Researcher: The target is the inhibitor of cysteine peptidase from Hazenella coriacea, and the binder is a nanobody.

Target sequence: MEEPNEEKIFKLSNKLSPITKVDFTMLILNQTDHGKTIQLKLQDRIQLKLTENPSTGYTWLEEITPRIDIVKLEHEEIVPNHSTSGGQSTHQWIFQAVKPGRKMLRFVYQRPWVKSVTGQENVFEISIVITNR

Starting nanobody: QVQLVESGGGSVQAGGSLRLSCAASGVTSRLIMMGWFRQAPGKQREFVAAIRVSTGYPYYADSVKGRFTITRDNAKNTMYLQMDSLKPEDTAVYYCNALVRDPNYRRESYWGQGTQVTVSS

The predicted pose of the binder on its target:
Amino acid sequence: MEEPNEEKIFKLSNKLSPITKVDFTMLILNQTDHGKTIQLKLQDRIQLKLTENPSTGYTWLEEITPRIDIVKLEHEEIVPNHSTSGGQSTHQWIFQAVKPGRKMLRFVYQRPWVKSVTGQENVFEISIVITNR
Amino acid sequence: QVQLVESGGGSVQAGGSLRLSCAASGVTSRLIMMGWFRQAPGKQREFVAAIRVSTGYPYYADSVKGRFTITRDNAKNTMYLQMDSLKPEDTAVYYCNALVRDPNYRRESYWGQGTQVTVSS
């Protein structure tokens, strides 16, 4: 793409490629997306951002799902939201759509060894629907 | 079969330090978190510290924050608890816990046998 002849190659590539030159989508989600159904094509990704306060001992835990999954976890990290360490943080996951199908992703905000937290404010859920491109 | 083996417990004077280790073996499922709990005589088992395996992020009970440090060696599936500025109130049996993702849908906890920590005045 940086060479003089790349304009011709790019045009041929485009000519062949509205279907084969796929822009894979990254959808960015947060707490306000709770309860939504998310439509993805194969290879699309979601980045889920949920707020947590690690100094309280609470964290987001994914509810365990069957081994074979239509999404693949590519990345997980916890990033401070403020200038001071130990303050409020953002827990981030990147999931990639790898198989057609439908699945609910469900996360519970709890202290890790306390069983079950009642109340809806401690749950995040989305439905993922994945189709072929 | 997941097995957890604690070591490093013992007796120390107030203000002293101890370092606990917990070695995990037989982990065939995804290991989510490792952590430490403690139980003093006549009290309920309470949370002390934990570390999230995927990120290395530490969690601490308020009573130990700033005094205890949890770390993990990924290569050995071994977790450490550095306990500084120990107080008599820290006297307890310390238990290692591993939280694993069960391939059949559930998170499961596994516990070690416990190691005694005694802090005298």

Where is the site?

Modeller: It spans target strands bearing Thr59, Glu76 and Ile78, a short helix with Pro54, and a loop with Pro112 and Trp113. Numbering is sequential along each chain, not by antibody convention. All structures and binding changes here are predictions, not measurements.

Researcher: Call the best design so far the parent. Which is predicted to bind more strongly, Ser109→Asn in CDR3 or the parent?

Modeller: The variant appears stronger and becomes the parent. Serine only grazes target Trp113. Asparagine rests against it and hydrogen-bonds to the backbone of target Pro112, probably because its amide reaches farther.

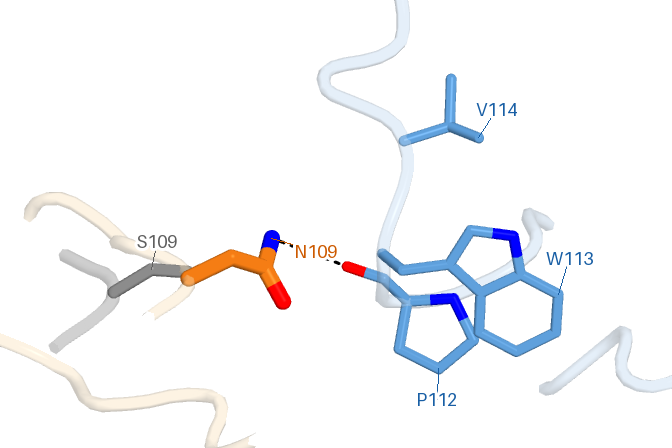
Ser109→Asn beside target Pro112, Trp113 and Val114, with the old side chain gray, the new one orange and target residues blue. Only one of the repeated predictions is pictured each time, with dashes for its possible hydrogen bonds; some don't hold up in repeat predictions, and the text doesn't count them.

Researcher: Does Asn109→Tyr raise, lower or preserve predicted binding?

Modeller: It lowers it, so Asn109 stays. Tyrosine keeps the backbone hydrogen bond and lies against target Pro112 and Trp113. Other binder residues gain contact with that tryptophan, while contacts to target Gly57 and Pro80 disappear. The bulky ring may disturb the wider fit.

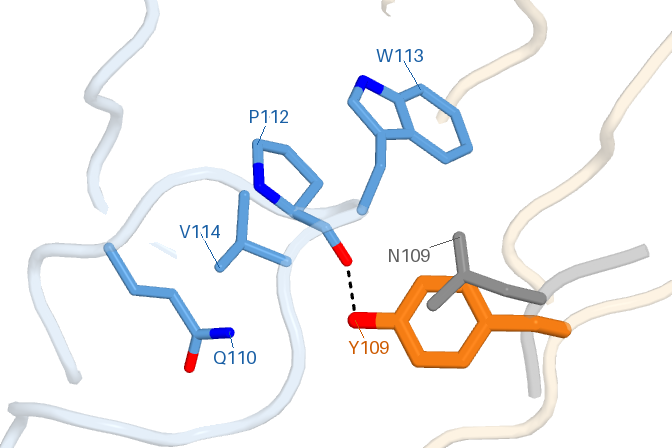
Asn109→Tyr with target Gln110, Pro112, Trp113 and Val114.

Researcher: Is modelled binding diminished by Arg52→Gly in CDR2?

Modeller: Yes, diminished. Arginine forms a salt bridge with target Glu76, hydrogen-bonds to Thr59 and the Trp60 backbone, and leans on His91. Glycine, lacking a side chain, keeps none of these, and the nanobody shifts position.

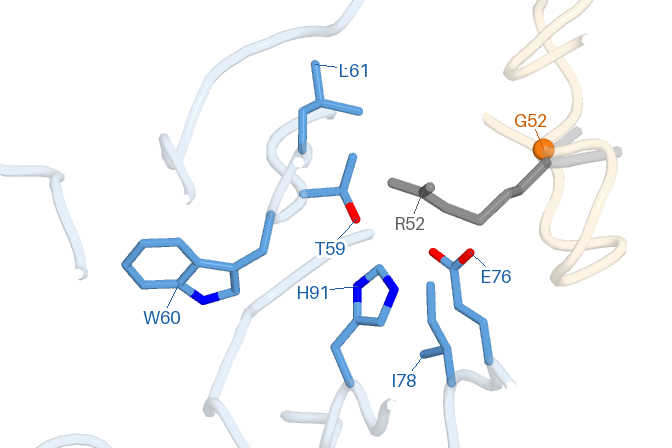
Arg52→Gly with target Thr59, Trp60, Glu76 and His91.

Researcher: Is Arg52→Leu better, worse or the same as the parent?

Modeller: Far worse in prediction, and the nanobody cannot be placed reliably. Leucine presumably puts hydrophobic bulk among polar groups it cannot satisfy.

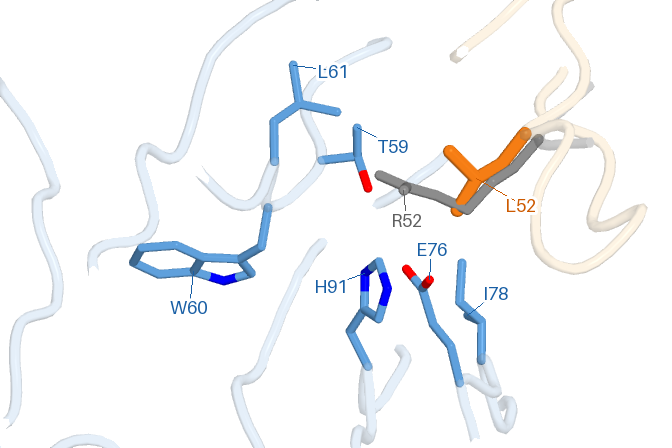
Arg52→Leu with target Thr59, Trp60, Glu76 and His91.

Researcher: Is Ser54→Arg + Thr55→Ile + Tyr59→Arg, all in CDR2, tolerated without loss of predicted affinity?

Modeller: No, predicted affinity falls. Binder Arg54 replaces a hydrogen bond to target Glu76 with a salt bridge, and Ile55 extends packing from that glutamate to target Glu77 and Ile78. Binder Arg59 likewise trades a hydrogen bond for a salt bridge at target Glu52. These apparent gains don't explain the loss, and no mutation can be singled out.

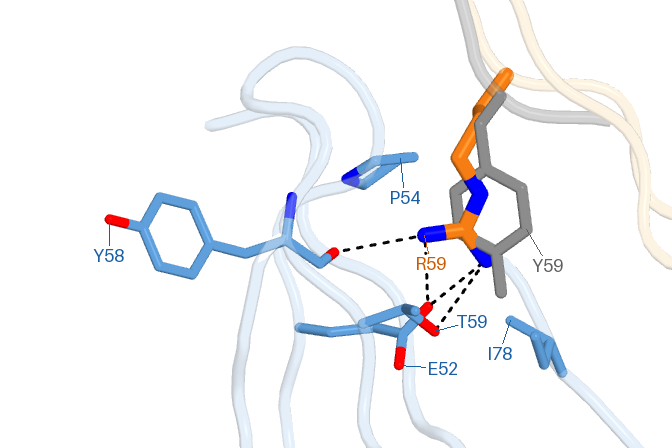
Tyr59→Arg with target Glu52, Pro54, Tyr58 and Thr59.

Researcher: Rank Tyr57→Phe in CDR2 against the parent.

Modeller: The variant is predicted to bind more strongly and is carried forward. The ring still sits against target Pro54, Ile78 and Pro80, but the hydrogen bond to target Ser89 is gone. In this largely nonpolar patch, the hydroxyl may have cost more to strip of water than its bond repaid.

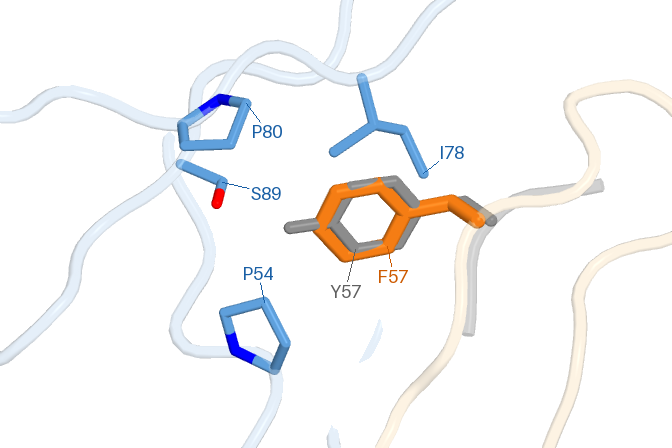
Tyr57→Phe with target Pro54, Ile78, Pro80 and Ser89.

Researcher: What does Pro103→Ser in CDR3 do to predicted binding?

Modeller: It preserves it, and the parent stays. Neither residue holds a lasting contact with the target. Binder Tyr105 picks up target Thr65, without evident benefit.

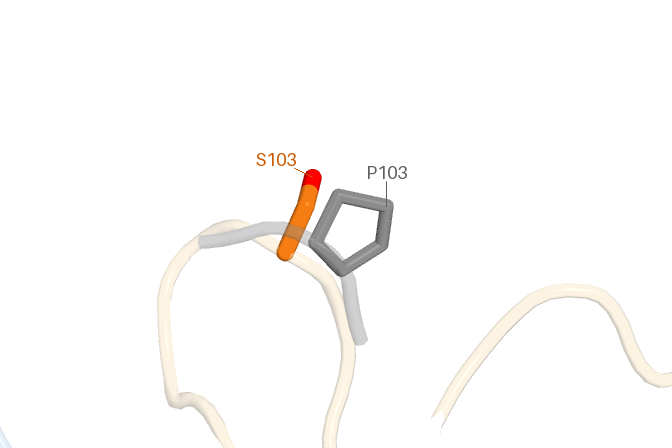
Pro103→Ser, with no target residue near enough to draw.

Researcher: Does Arg101→Gln in CDR3 diminish computed binding?

Modeller: No, it is about the same, and the mutation is not kept. Both side chains only brush target Ile64, so there seems little to lose.

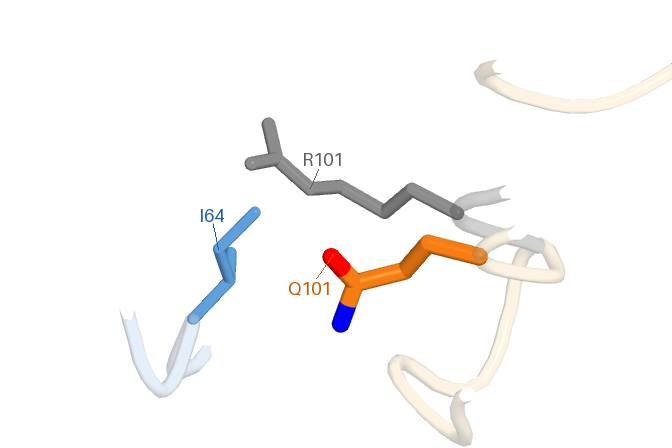
Arg101→Gln with target Ile64.

Researcher: Is Arg107→Thr in CDR3 better, worse or the same?

Modeller: Predicted binding is worse. Arginine lies along target Leu61 and hydrogen-bonds to target Gln110 and the Glu62 backbone. Threonine loses all of this, probably because it is too short.

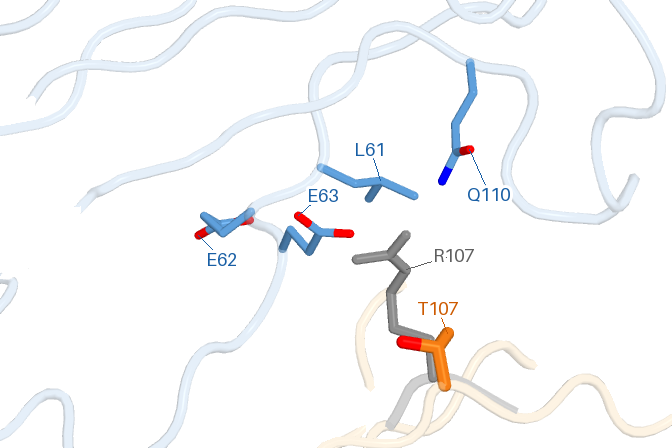
Arg107→Thr with target Leu61, Glu62 and Gln110.

Researcher: Is Pro103→Ser + Tyr105→Gly + Arg107→Asn tolerated?

Modeller: No, expected affinity drops. Binder Ser103 stays clear of the target, Gly105 gives up tyrosine's contact with target Ile64, and Asn107 merely skims target Leu61, without arginine's hydrogen bonds. The threonine variant makes position 107 a suspect, but this combination doesn't isolate it.

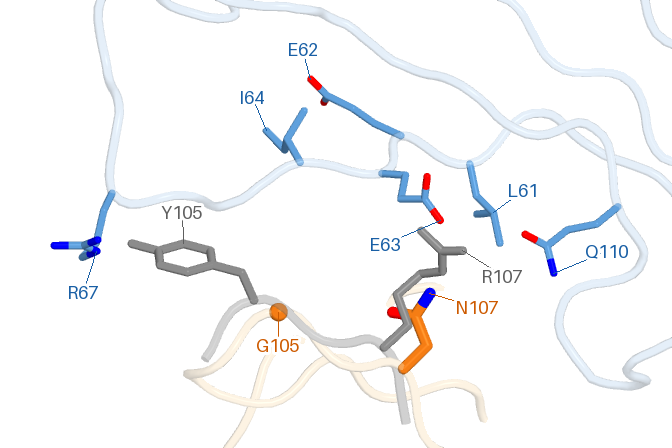
Arg107→Asn + Tyr105→Gly with target Leu61, Glu62, Ile64 and Gln110.

Researcher: Which ranks higher, Thr55→Val + Leu99→Phe + Tyr105→Gly or the parent?

Modeller: The variant is modelled as stronger and becomes the parent. Valine swaps threonine's hydroxyl for a methyl and adds target Ile78 to its contacts with Glu76 and Glu77. In CDR3, phenylalanine spans target Leu61 and Pro112, where the parent's leucine meets only Leu61. Glycine hardly reaches target Ile64, and binder Arg107 lets go of target Leu61 and Glu62. Better nonpolar packing may outweigh those losses, though the credit belongs to the set.

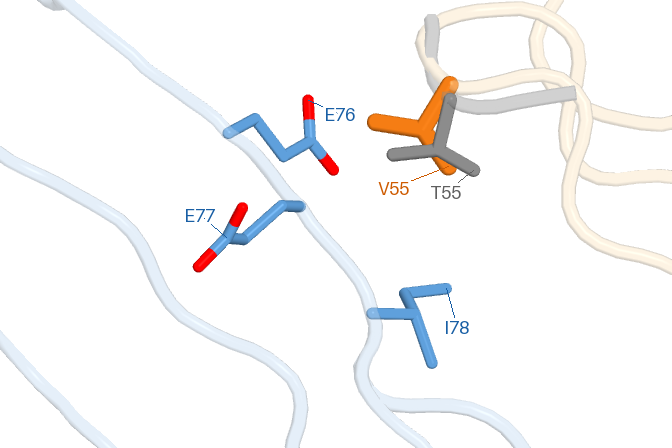
Thr55→Val with target Glu76, Glu77 and Ile78.

Researcher: On this parent, does Pro103→Ser raise, lower or preserve predicted binding?

Modeller: It again preserves it, with neither residue engaging the target. Proline stays, although the loop apparently doesn't depend on its rigidity.

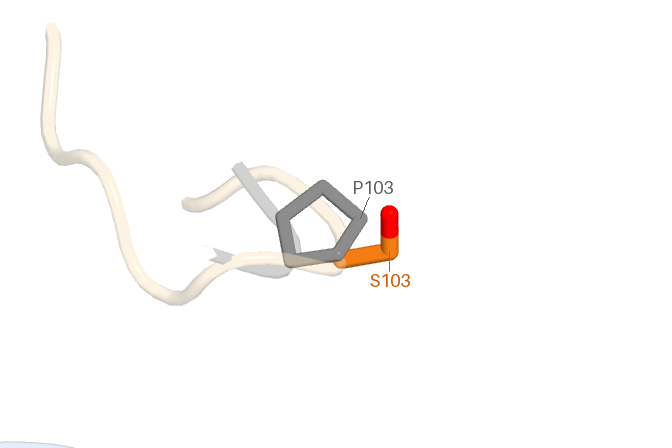
Pro103→Ser, with no target residue within drawing range.

Researcher: Is computed binding diminished by Arg52→Phe + Arg101→Lys + Arg107→Lys?

Modeller: Yes, greatly. Phenylalanine touches target Glu76, Ile78 and His91 but makes none of arginine's polar bonds. Binder Lys101 loses the hydrogen bond that this parent's Arg101 makes to the target Glu62 backbone, while Lys107 keeps the bond to target Gln110. Earlier variants point toward position 52, but the lysines may contribute.

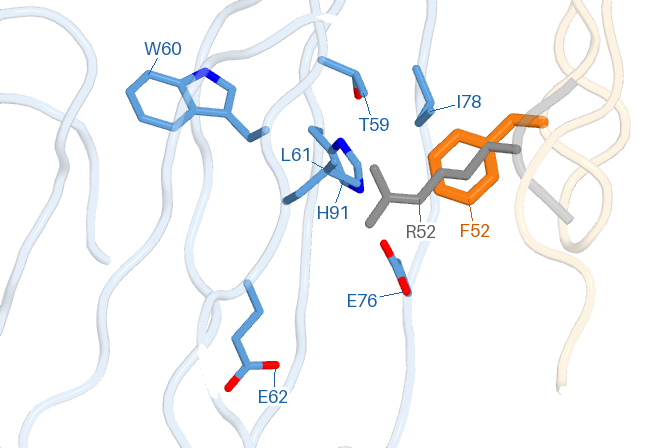
Arg52→Phe with target Thr59, Trp60, Glu76, Ile78 and His91.

Researcher: Is Asn104→Arg in CDR3 better, worse or the same?

Modeller: About the same in prediction, so it is not adopted. Asparagine has no stable target contact, and arginine only grazes target Ile64, its charge finding no partner.

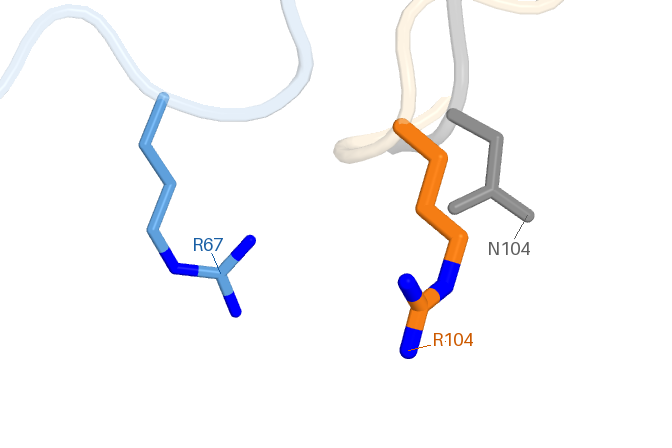
Asn104→Arg with target Arg67.

Researcher: Is Arg52→Lys tolerated?

Modeller: No, predicted affinity falls sharply. Lysine keeps the salt bridge to target Glu76 and the contact with His91, but loses target Ile78 and the hydrogen bonds to Thr59 and Trp60. Charge alone seems insufficient: arginine's flat guanidinium group can donate hydrogen bonds across a wider span. The contacts don't explain why lysine suffers more than glycine.

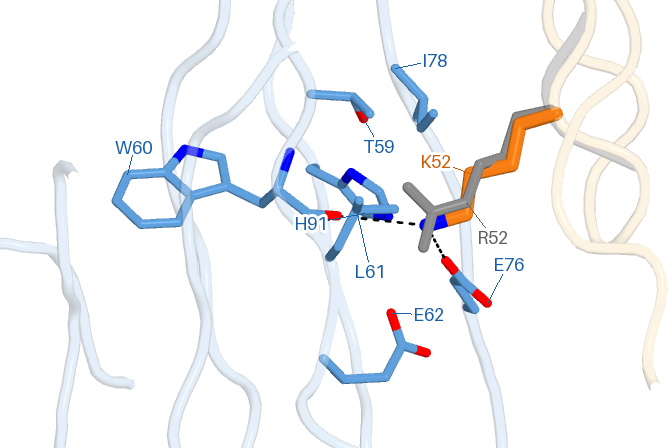
Arg52→Lys with target Thr59, Trp60, Glu76, Ile78 and His91.

Researcher: Rank Tyr59→Glu against the parent.

Modeller: The parent is predicted to bind far more strongly, and the variant has no dependable placement. Tyrosine hydrogen-bonds to target Glu52 and Thr59 and nestles against target Pro54 and Ile78. Glutamate removes the ring and may be repelled by target Glu52.

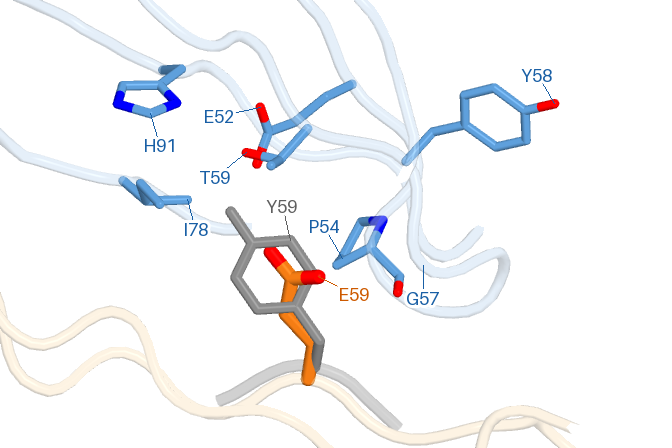
Tyr59→Glu with target Glu52, Pro54, Thr59 and Ile78.

Researcher: Which design is best overall?

Modeller: The one carrying Thr55→Val + Tyr57→Phe + Leu99→Phe + Tyr105→Gly + Ser109→Asn. It is predicted to bind far better than the start, with moderate confidence in the modelled interface.

Final sequence: QVQLVESGGGSVQAGGSLRLSCAASGVTSRLIMMGWFRQAPGKQREFVAAIRVSVGFPYYADSVKGRFTITRDNAKNTMYLQMDSLKPEDTAVYYCNAFVRDPNGRRENYWGQGTQVTVSS

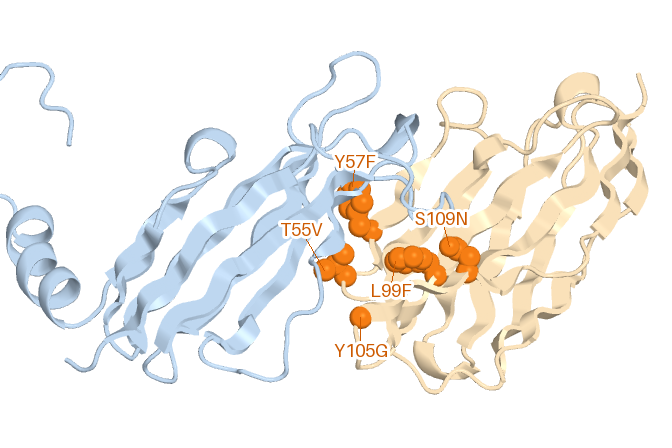
The final complex, target pale blue and binder pale orange, with side chains that differ from the start as orange spheres.

Researcher: What does this target want from a binder?

Modeller: In CDR2, the predictions favor Arg52 linking target Thr59, Trp60 and Glu76, Tyr59 supplying both ring and hydroxyl, and Phe57 on the nonpolar patch around target Ile78. In CDR3, they favor Asn109 at the target's Pro112 backbone and a long hydrogen-bond donor at 107 reaching target Gln110. Binder Val55, Phe99 and Gly105 are favored as a group, while framework aromatics Phe37, Phe47 and Trp111, never varied, surround target Trp113. The single mutations at binder 101, 103 and 104 make little difference.

The predictions argue against replacing binder Arg52, even with lysine, and against glutamate at 59, a short side chain at 107 or tyrosine at 109.